Nanobody design against a bacterial flavin reductase-like protein

The target is a bacterial protein containing a flavin reductase-like domain, and the sequence used may be just one domain of it.

Target sequence: MENFKQIDPAEITDNFIRAIGREWMLVTAGNRESCNTMTASWGLIGFIWGRPVAQFVIRPQRYTREFVDREERATLSFFSPEYRAALEYCGSRTGRTEDKIRNAGLTVACTDDGVPAPAEARLILQCRKLYVGRIRPEGFVDRSCDTKWYPQHDYHEVYIAEIERAYVRK

Starting nanobody (VHH): QVQLQESGGGLVQPGGSLRLSCAASGSIFSRYTMGWYRQAPGKQRELVAAIDSKGSTSYADSVKGRFTISRDNAKNTVYLQMNSLKPEDTAVYYCTADNIPLGLFYWGQGTQVTVSS

The two are predicted to dock like this:
Amino acid sequence: MENFKQIDPAEITDNFIRAIGREWMLVTAGNRESCNTMTASWGLIGFIWGRPVAQFVIRPQRYTREFVDREERATLSFFSPEYRAALEYCGSRTGRTEDKIRNAGLTVACTDDGVPAPAEARLILQCRKLYVGRIRPEGFVDRSCDTKWYPQHDYHEVYIAEIERAYVRK
Amino acid sequence: QVQLQESGGGLVQPGGSLRLSCAASGSIFSRYTMGWYRQAPGKQRELVAAIDSKGSTSYADSVKGRFTISRDNAKNTVYLQMNSLKPEDTAVYYCTADNIPLGLFYWGQGTQVTVSS
């Protein structure tokens, strides 16, 4: 993490509605020898259970879910606009058949705890899983969200994870 | 909303060929990554091939050199040309449309491919 400094998660100044929903993020999990990433435009940053947390979601068929499920930690990574093509690449390809990170023109780095992340990010959140759930169809108050986003019942897995470290580019 | 309908499955001898088609309805087909998954009896669905909105392709190792994915954005259709078919290719083949940034993923109903002597 040579080009990064750590900050207290409470000092993060991003507007995460824009950072997640419009600028997107990469969800990365694994170790230095084997990791995978996917582009995500859904998630939350907040505070629950007395700690700063991130919520991110993964459909069951995503390759990255296998990595996130078996690892204690993952990273959420955010980028400046010149990396939009890399995010589009990671959002249109699967790591099952290629080294998606390298082919997107990104480099794997590890946090101080050995958690993989793309070195080209402007902000990296190291997250430790606290809770794993799934969107339940009986929980929808507005049923149109169920019918629009889950017509084939592939409900997202929901991860709530403590933000252990925040890395901002120097 | 995207709806996907596969066609072109059937029974074929080892070494034979089939071409699967998938017609998509709905707007913005050209922005989706289209793909094919398959599920053999007693196995999990596996990715076979994908083609992104720019025409770049990827393949599972088990089908490289034998299968070719292509798309026709004017017809909202994706194809899977399957050559040199083996009994191991026997499965239900599902067309998919994927747009991760929009949080969207669609499956077709599936078409059966059977390779037997």
């Amino acid at each position: 993490m040579e080009n990064f400094k750590q900050i207290d998660p409470a000092e993060i100044t991003d507007n995460f509605i824009r950072a997640i929903g419009r600028e997107w993020m990469l969800v990365t999990a694994g170790n230095r020898e084997s990791c995978n990433t996917m582009t995500a435009s859904w998630g939350l940053i907040g505070f629950i259970w007395g700690r700063p947390v991130a919520q991110f979601v993964i459909r069951p068929q995503r390759y990255t879910r296998e990595f996130v499920d078996r690892e204690e930690r993952a990273t959420l990574s955010f980028f400046s606009p010149e990396y939009r093509a890399a995010l589009e690449y990671c959002g249109s390809r699967t790591g099952r058949t290629e080294d998606k990170i390298r082919n997107a023109g990104l480099t794997v780095a590890c946090t101080d705890d050995g958690v993989p992340a793309p070195a080209e990010a402007r902000l990296i959140l190291q997250c430790r899983k606290l809770y794993v759930g799934r969107i339940r169809p009986e929980g929808f108050v507005d049923r149109s969200c169920d019918t629009k986003w889950y017509p084939q019942h592939d409900y997202h897995e929901v991860y709530i994870a403590e933000i252990e470290r925040a890395y901002v580019r120097k | 909303q995207v709806q996907l309908q596969e066609s072109g499955g059937g029974l074929v001898q080892p070494g034979g060929s089939l071409r699967l088609s998938c017609a998509a309805s709905g707007s913005i087909f050209s922005r989706y990554t289209m793909g094919w998954y398959r599920q053999a009896p007693g196995k999990q669905r596996e990715l076979v091939a994908a083609i992104d909105s720019k025409g770049s392709t990827s393949y599972a190792d088990s089908v490289k050199g034998r299968f070719t994915i292509s798309r026709d954005n004017a017809k909202n259709t994706v194809y899977l040309q399957m050559n040199s078919l083996k009994p191991e290719d026997t499965a239900v083949y599902y067309c998919t449309a994927d747009n991760i940034p929009l949080g969207l993923f669609y499956w077709g109903q599936g078409t059966q491919v059977t390779v037997s002597s």

The site is built largely from loops. It includes the target's positively charged R59, R62 and R93, aromatic W24 and W149, and polar S92, Q61 and H156. Residues are numbered sequentially along each chain, not by an antibody scheme.

All structures and binding changes here come from a model's predictions of each interface, not from measurement. Each variant is built on the template, the best design so far, and compared with it.

What happens with T33D, in the binder's CDR1?

Result: The variant ranks worse. T33 packs against the target's S92 and hydrogen-bonds to its backbone. With aspartate, the model cannot place the binder reliably, so the new contacts are unknown. A negative charge may be a poor substitute for threonine's hydroxyl beside that backbone.

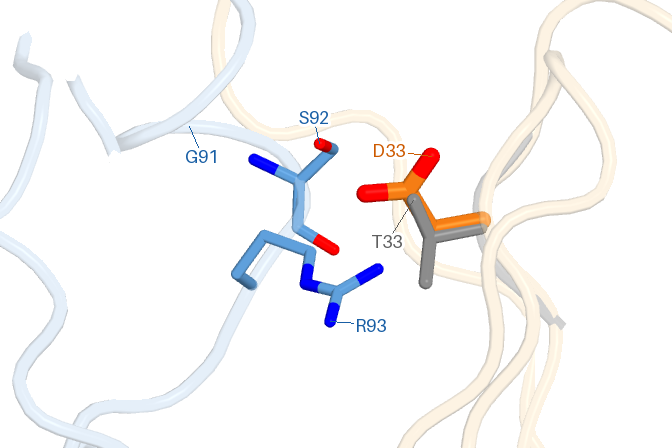
T33D overlaid on the template's pose near target G91, S92 and R93, with the old side chain gray, the new one orange and target residues blue. The close-ups each come from a single predicted structure, whose polar contacts are dashed; the text goes by what most predictions agree on, which may be fewer bonds.

How does F105A, in CDR3, compare?

Result: It is predicted to destabilize the complex. The F105 ring lies against the target's R59 and Q61, and the alanine variant has no dependable pose. A methyl group is probably too small to cover these long side chains.

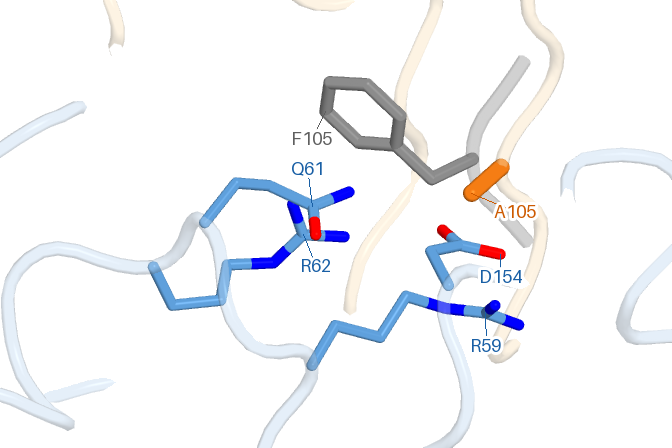
F105A with target R59, Q61, R62 and D154.

What does S56G do in CDR2?

Result: This is a predicted gain, and it becomes the template. S56 hydrogen-bonds to the target's R93 through both side chain and backbone, while glycine keeps only the backbone bond. The contacts do not explain the gain, though glycine may let the loop bend more comfortably.

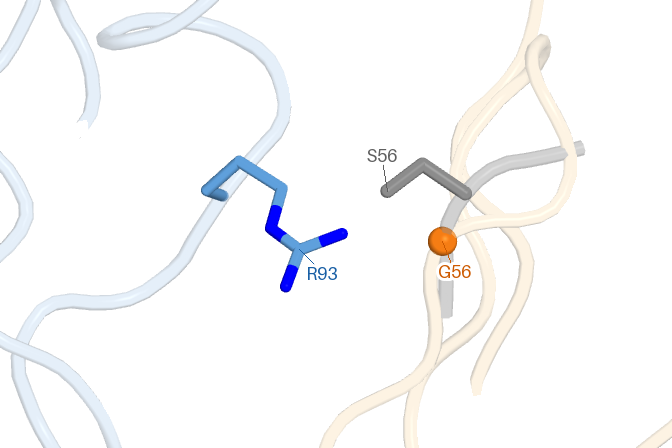
S56G beside target R93.

How does T33D fare on this template?

Result: It ranks far worse. Threonine again donates a hydrogen bond to the target's S92 backbone, and aspartate again leaves the pose uncertain. A carboxylate cannot act as that donor, which could account for both outcomes.

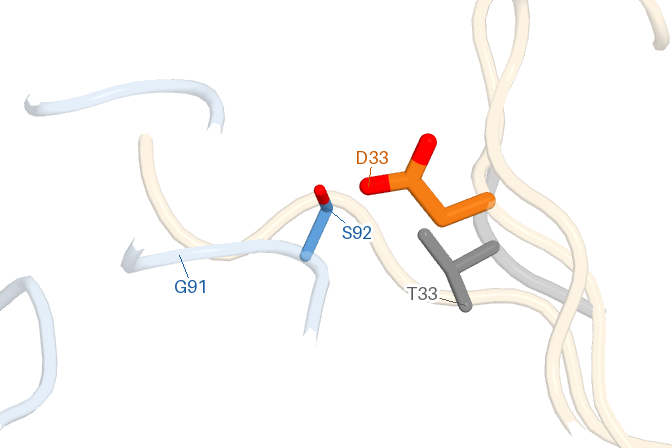
T33D beside target G91 and S92.

What follows from G56N/T57I, in CDR2?

Result: The predicted loss is large. Both template residues hydrogen-bond through their backbones to the target's R93, whereas the variant cannot be placed with confidence. The new side chains may disturb this stretch of loop, but their effects cannot be separated.

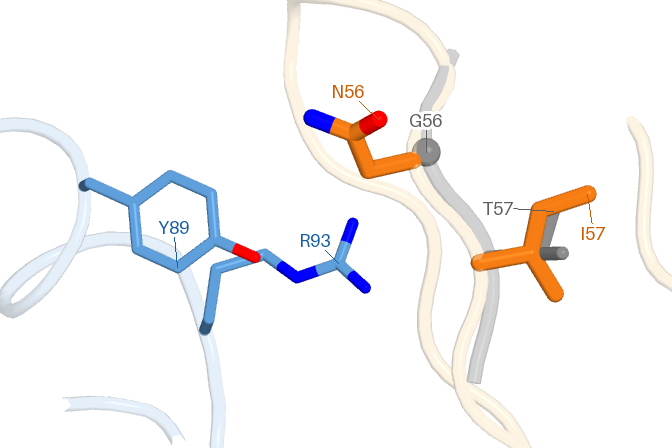
G56N/T57I overlaid on the template's pose near target Y89 and R93.

What about S53R/G103D, in CDR2 and CDR3?

Result: The pair is predicted to stabilize the complex and is carried forward. S53 has no steady contact, and arginine only grazes the target's E88. G103 offers a backbone hydrogen bond to the target's R59. Aspartate keeps it, adds a salt bridge to R59 and a hydrogen bond to the target's H156, and packs against H156 and W42. An acid suits this basic patch, although this variant alone cannot divide the credit.

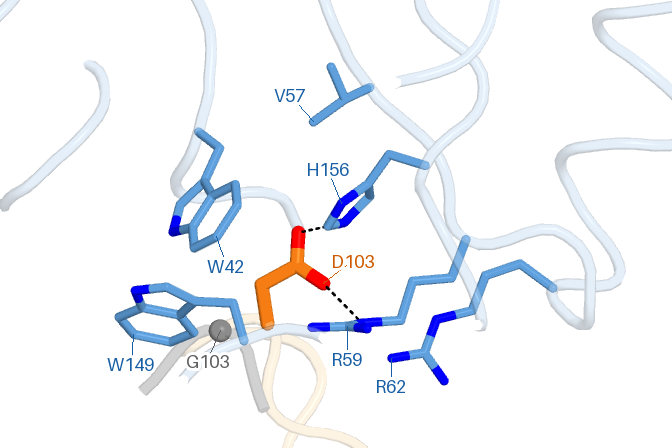
G103D among target W42, R59, R62 and H156.

How does the binder respond to I100V/F105W, in CDR3?

Result: The variant ranks worse. Valine, like isoleucine, packs against the target's R62 and G91. Tryptophan keeps phenylalanine's contact with the target's Q61 and also reaches R62. However, binder W107 loses its packing on Q61 and its backbone hydrogen bond to the target's Q152. The larger ring may displace W107, but the smaller valine could also contribute.

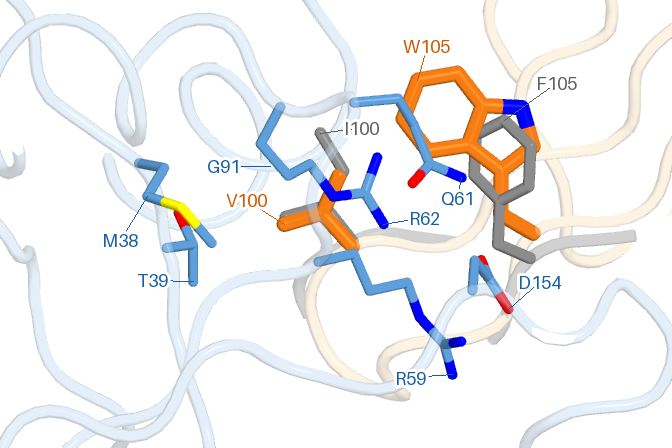
I100V/F105W near target T39, Q61, R62 and G91.

What is the effect of L102P, in CDR3?

Result: A predicted gain makes this the template. Leucine only brushes the target's S41, W42 and W149, whereas proline packs against W149. Binder D103 gains a salt bridge to the target's R62, and binder N99 and I100 settle against the target's S92 and T39. Some contacts go, including binder P101's backbone bond to the target's S41. Proline plausibly holds the loop in a shape that fits better overall.

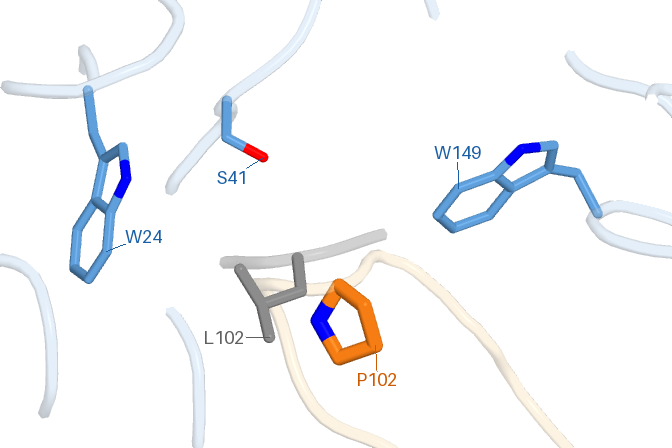
L102P with target W24, S41 and W149.

Where does D98V/D103F, in CDR3, rank?

Result: It ranks worse. The template's aspartates form salt bridges, D98 with the target's R62 and D103 with R59 and R62. The variant adopts a different pose, with valine against the target's S92 and phenylalanine against W24, T39, S41 and G91. The new packing apparently does not make up for the lost charge pairing.

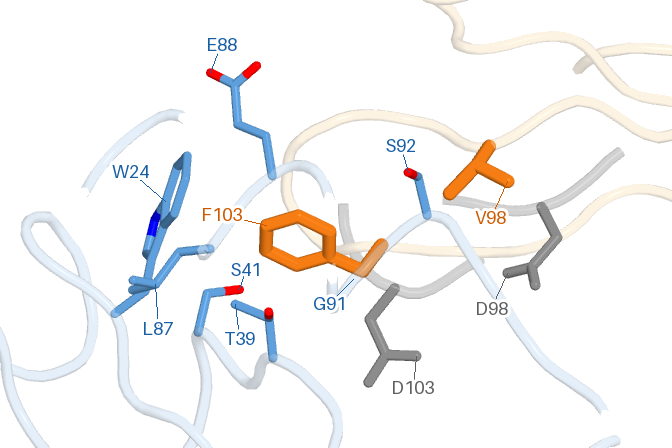
D98V/D103F near target W24, T39, S41, G91 and S92.

What comes of T57I/P101Y, in CDR2 and CDR3?

Result: The changes are predicted to destabilize the complex greatly. T57's backbone bond to the target's R93 gives way to a faint contact, while tyrosine packs on the target's W24 as proline does. Binder I100 gains a backbone bond to the target's S41 but loses its bond to G91 and its packing on R62. Both loops seem disturbed, and neither change is isolated.

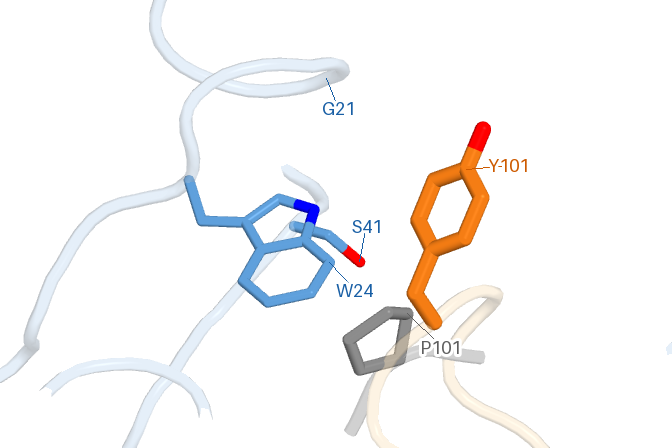
P101Y with target G21, W24 and S41.

How does D103G, in CDR3, affect the complex?

Result: The variant ranks far worse. Glycine retains the backbone bond to the target's R59, but the salt bridges to R59 and R62 and the hydrogen bond to H156 disappear. A new salt bridge between binder R53 and the target's E88 does not compensate. Since R53 is still present, this points to aspartate as the likely source of the gain from S53R/G103D.

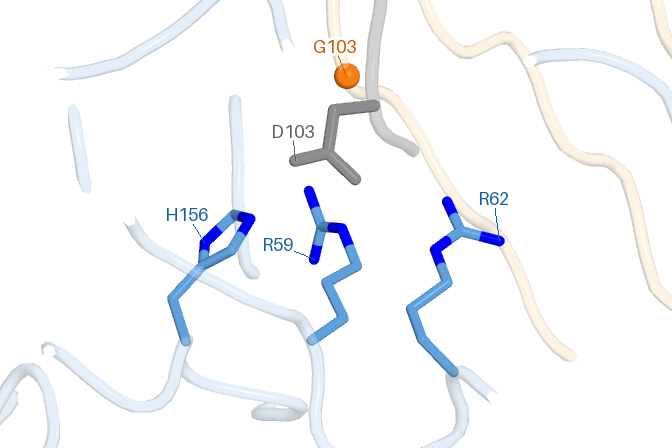
D103G with target R59, R62 and H156.

What does N99R bring to CDR3?

Result: It is predicted to stabilize the complex and joins the template. Asparagine packs on the target's S92, while arginine makes only marginal contact with the target's R62. Nearby, binder D103 now packs on the target's R59 and binder L104 forms a backbone bond to R62, though binder I100 loses its bond to the target's G91. Any benefit seems indirect, through how the loop sits.

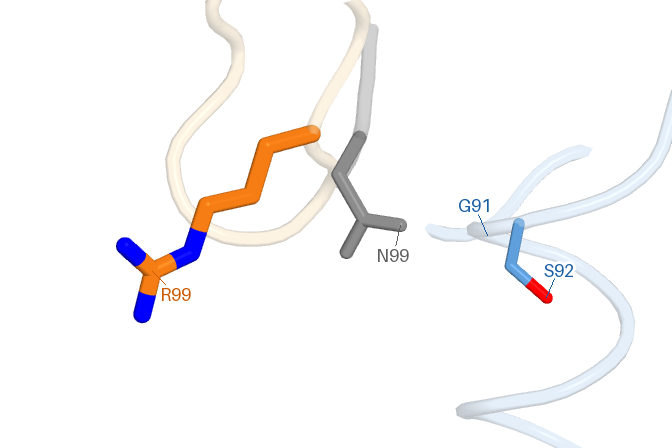
N99R near target G91 and S92.

How does I28D/T57P, in CDR1 and CDR2, compare?

Result: The pair ranks better and is kept. Neither residue at position 28 touches the target steadily, and proline preserves threonine's backbone bond to the target's R93. In CDR3, D98 gains packing on the target's R62, R99 gains a backbone bond to R62, and I100 recovers its bond to the target's G91. Proline may steady CDR2, but either change could be responsible.

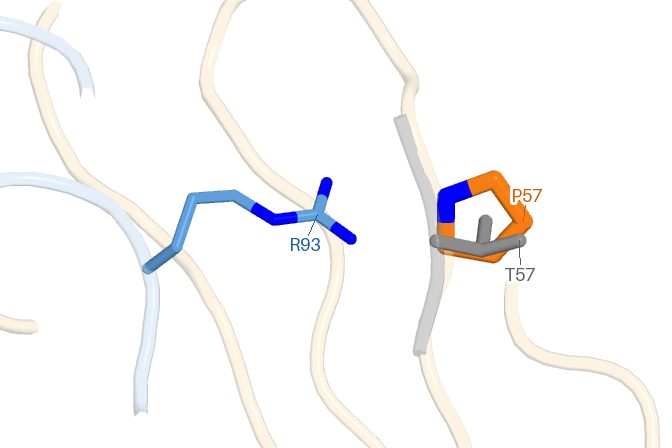
T57P beside target R93.

What happens with P102G, in CDR3?

Result: There is a large predicted loss. Proline's packing on the target's W149 is replaced by a backbone bond from glycine to the target's S41. Farther away, binder L47 and S58 lose contact with the target's T97, and binder Q1 with the target's P151. Proline outranks both glycine and leucine here, suggesting that its rigidity and compact fit matter.

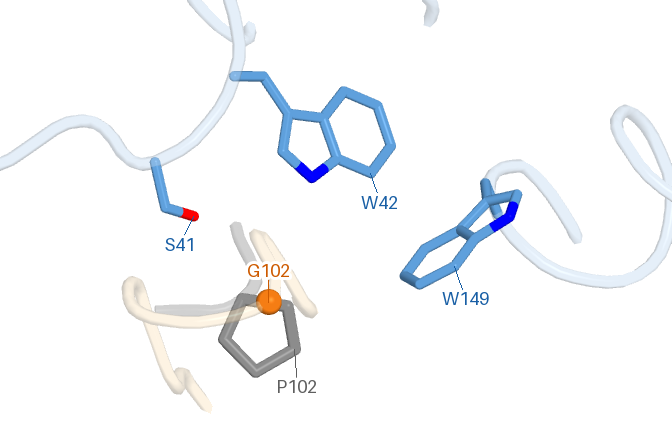
P102G with target S41, W42 and W149.

What is the effect of D103N, in CDR3?

Result: It ranks far worse. Asparagine is nearly the same shape as aspartate and still hydrogen-bonds to the target's R59 and H156, but it cannot form the salt bridges to R59 and R62. Together with the glycine and phenylalanine variants, this implies that the negative charge itself matters.

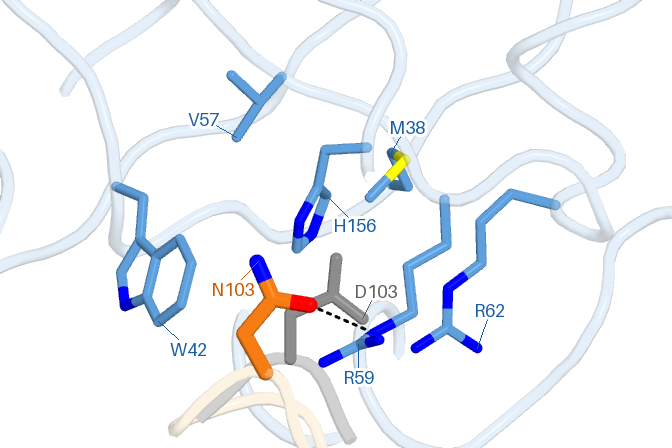
D103N among target W42, R59, R62 and H156.

The best design overall carries I28D/S53R/S56G/T57P/N99R/L102P/G103D. It ranks far better than the start, and its interface is predicted with confidence.

Final sequence: QVQLQESGGGLVQPGGSLRLSCAASGSDFSRYTMGWYRQAPGKQRELVAAIDRKGGPSYADSVKGRFTISRDNAKNTVYLQMNSLKPEDTAVYYCTADRIPPDLFYWGQGTQVTVSS

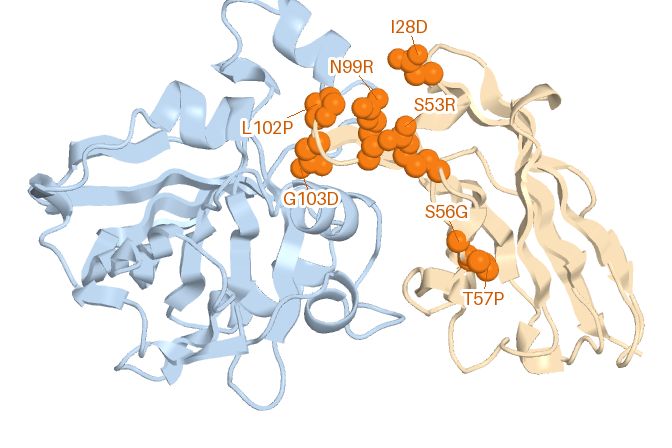
The whole final complex, with the target pale blue, the binder pale orange and side chains that differ from the start as orange spheres.

For this target, the predictions favor a CDR3 that brings negative charge to the target's R59 and R62. The evidence is clearest for aspartate at binder position 103, with D98 also pairing with R62. Around these acids, they favor proline at 102 against the target's W149 and phenylalanine at 105 against Q61. Binder I100, P101 and W107 supply further nonpolar packing.

Outside CDR3, the preferred binder keeps T33 as a hydrogen-bond donor to the target's S92 backbone. It holds the target's R93 with a D52 salt bridge and the backbone of G56 and P57.

The predictions argue against an acid at binder position 33, an uncharged residue at 103, glycine at 102 and alanine at 105. Isoleucine at 57, tyrosine at 101 and tryptophan at 105 also call for caution, though each is seen only alongside another change.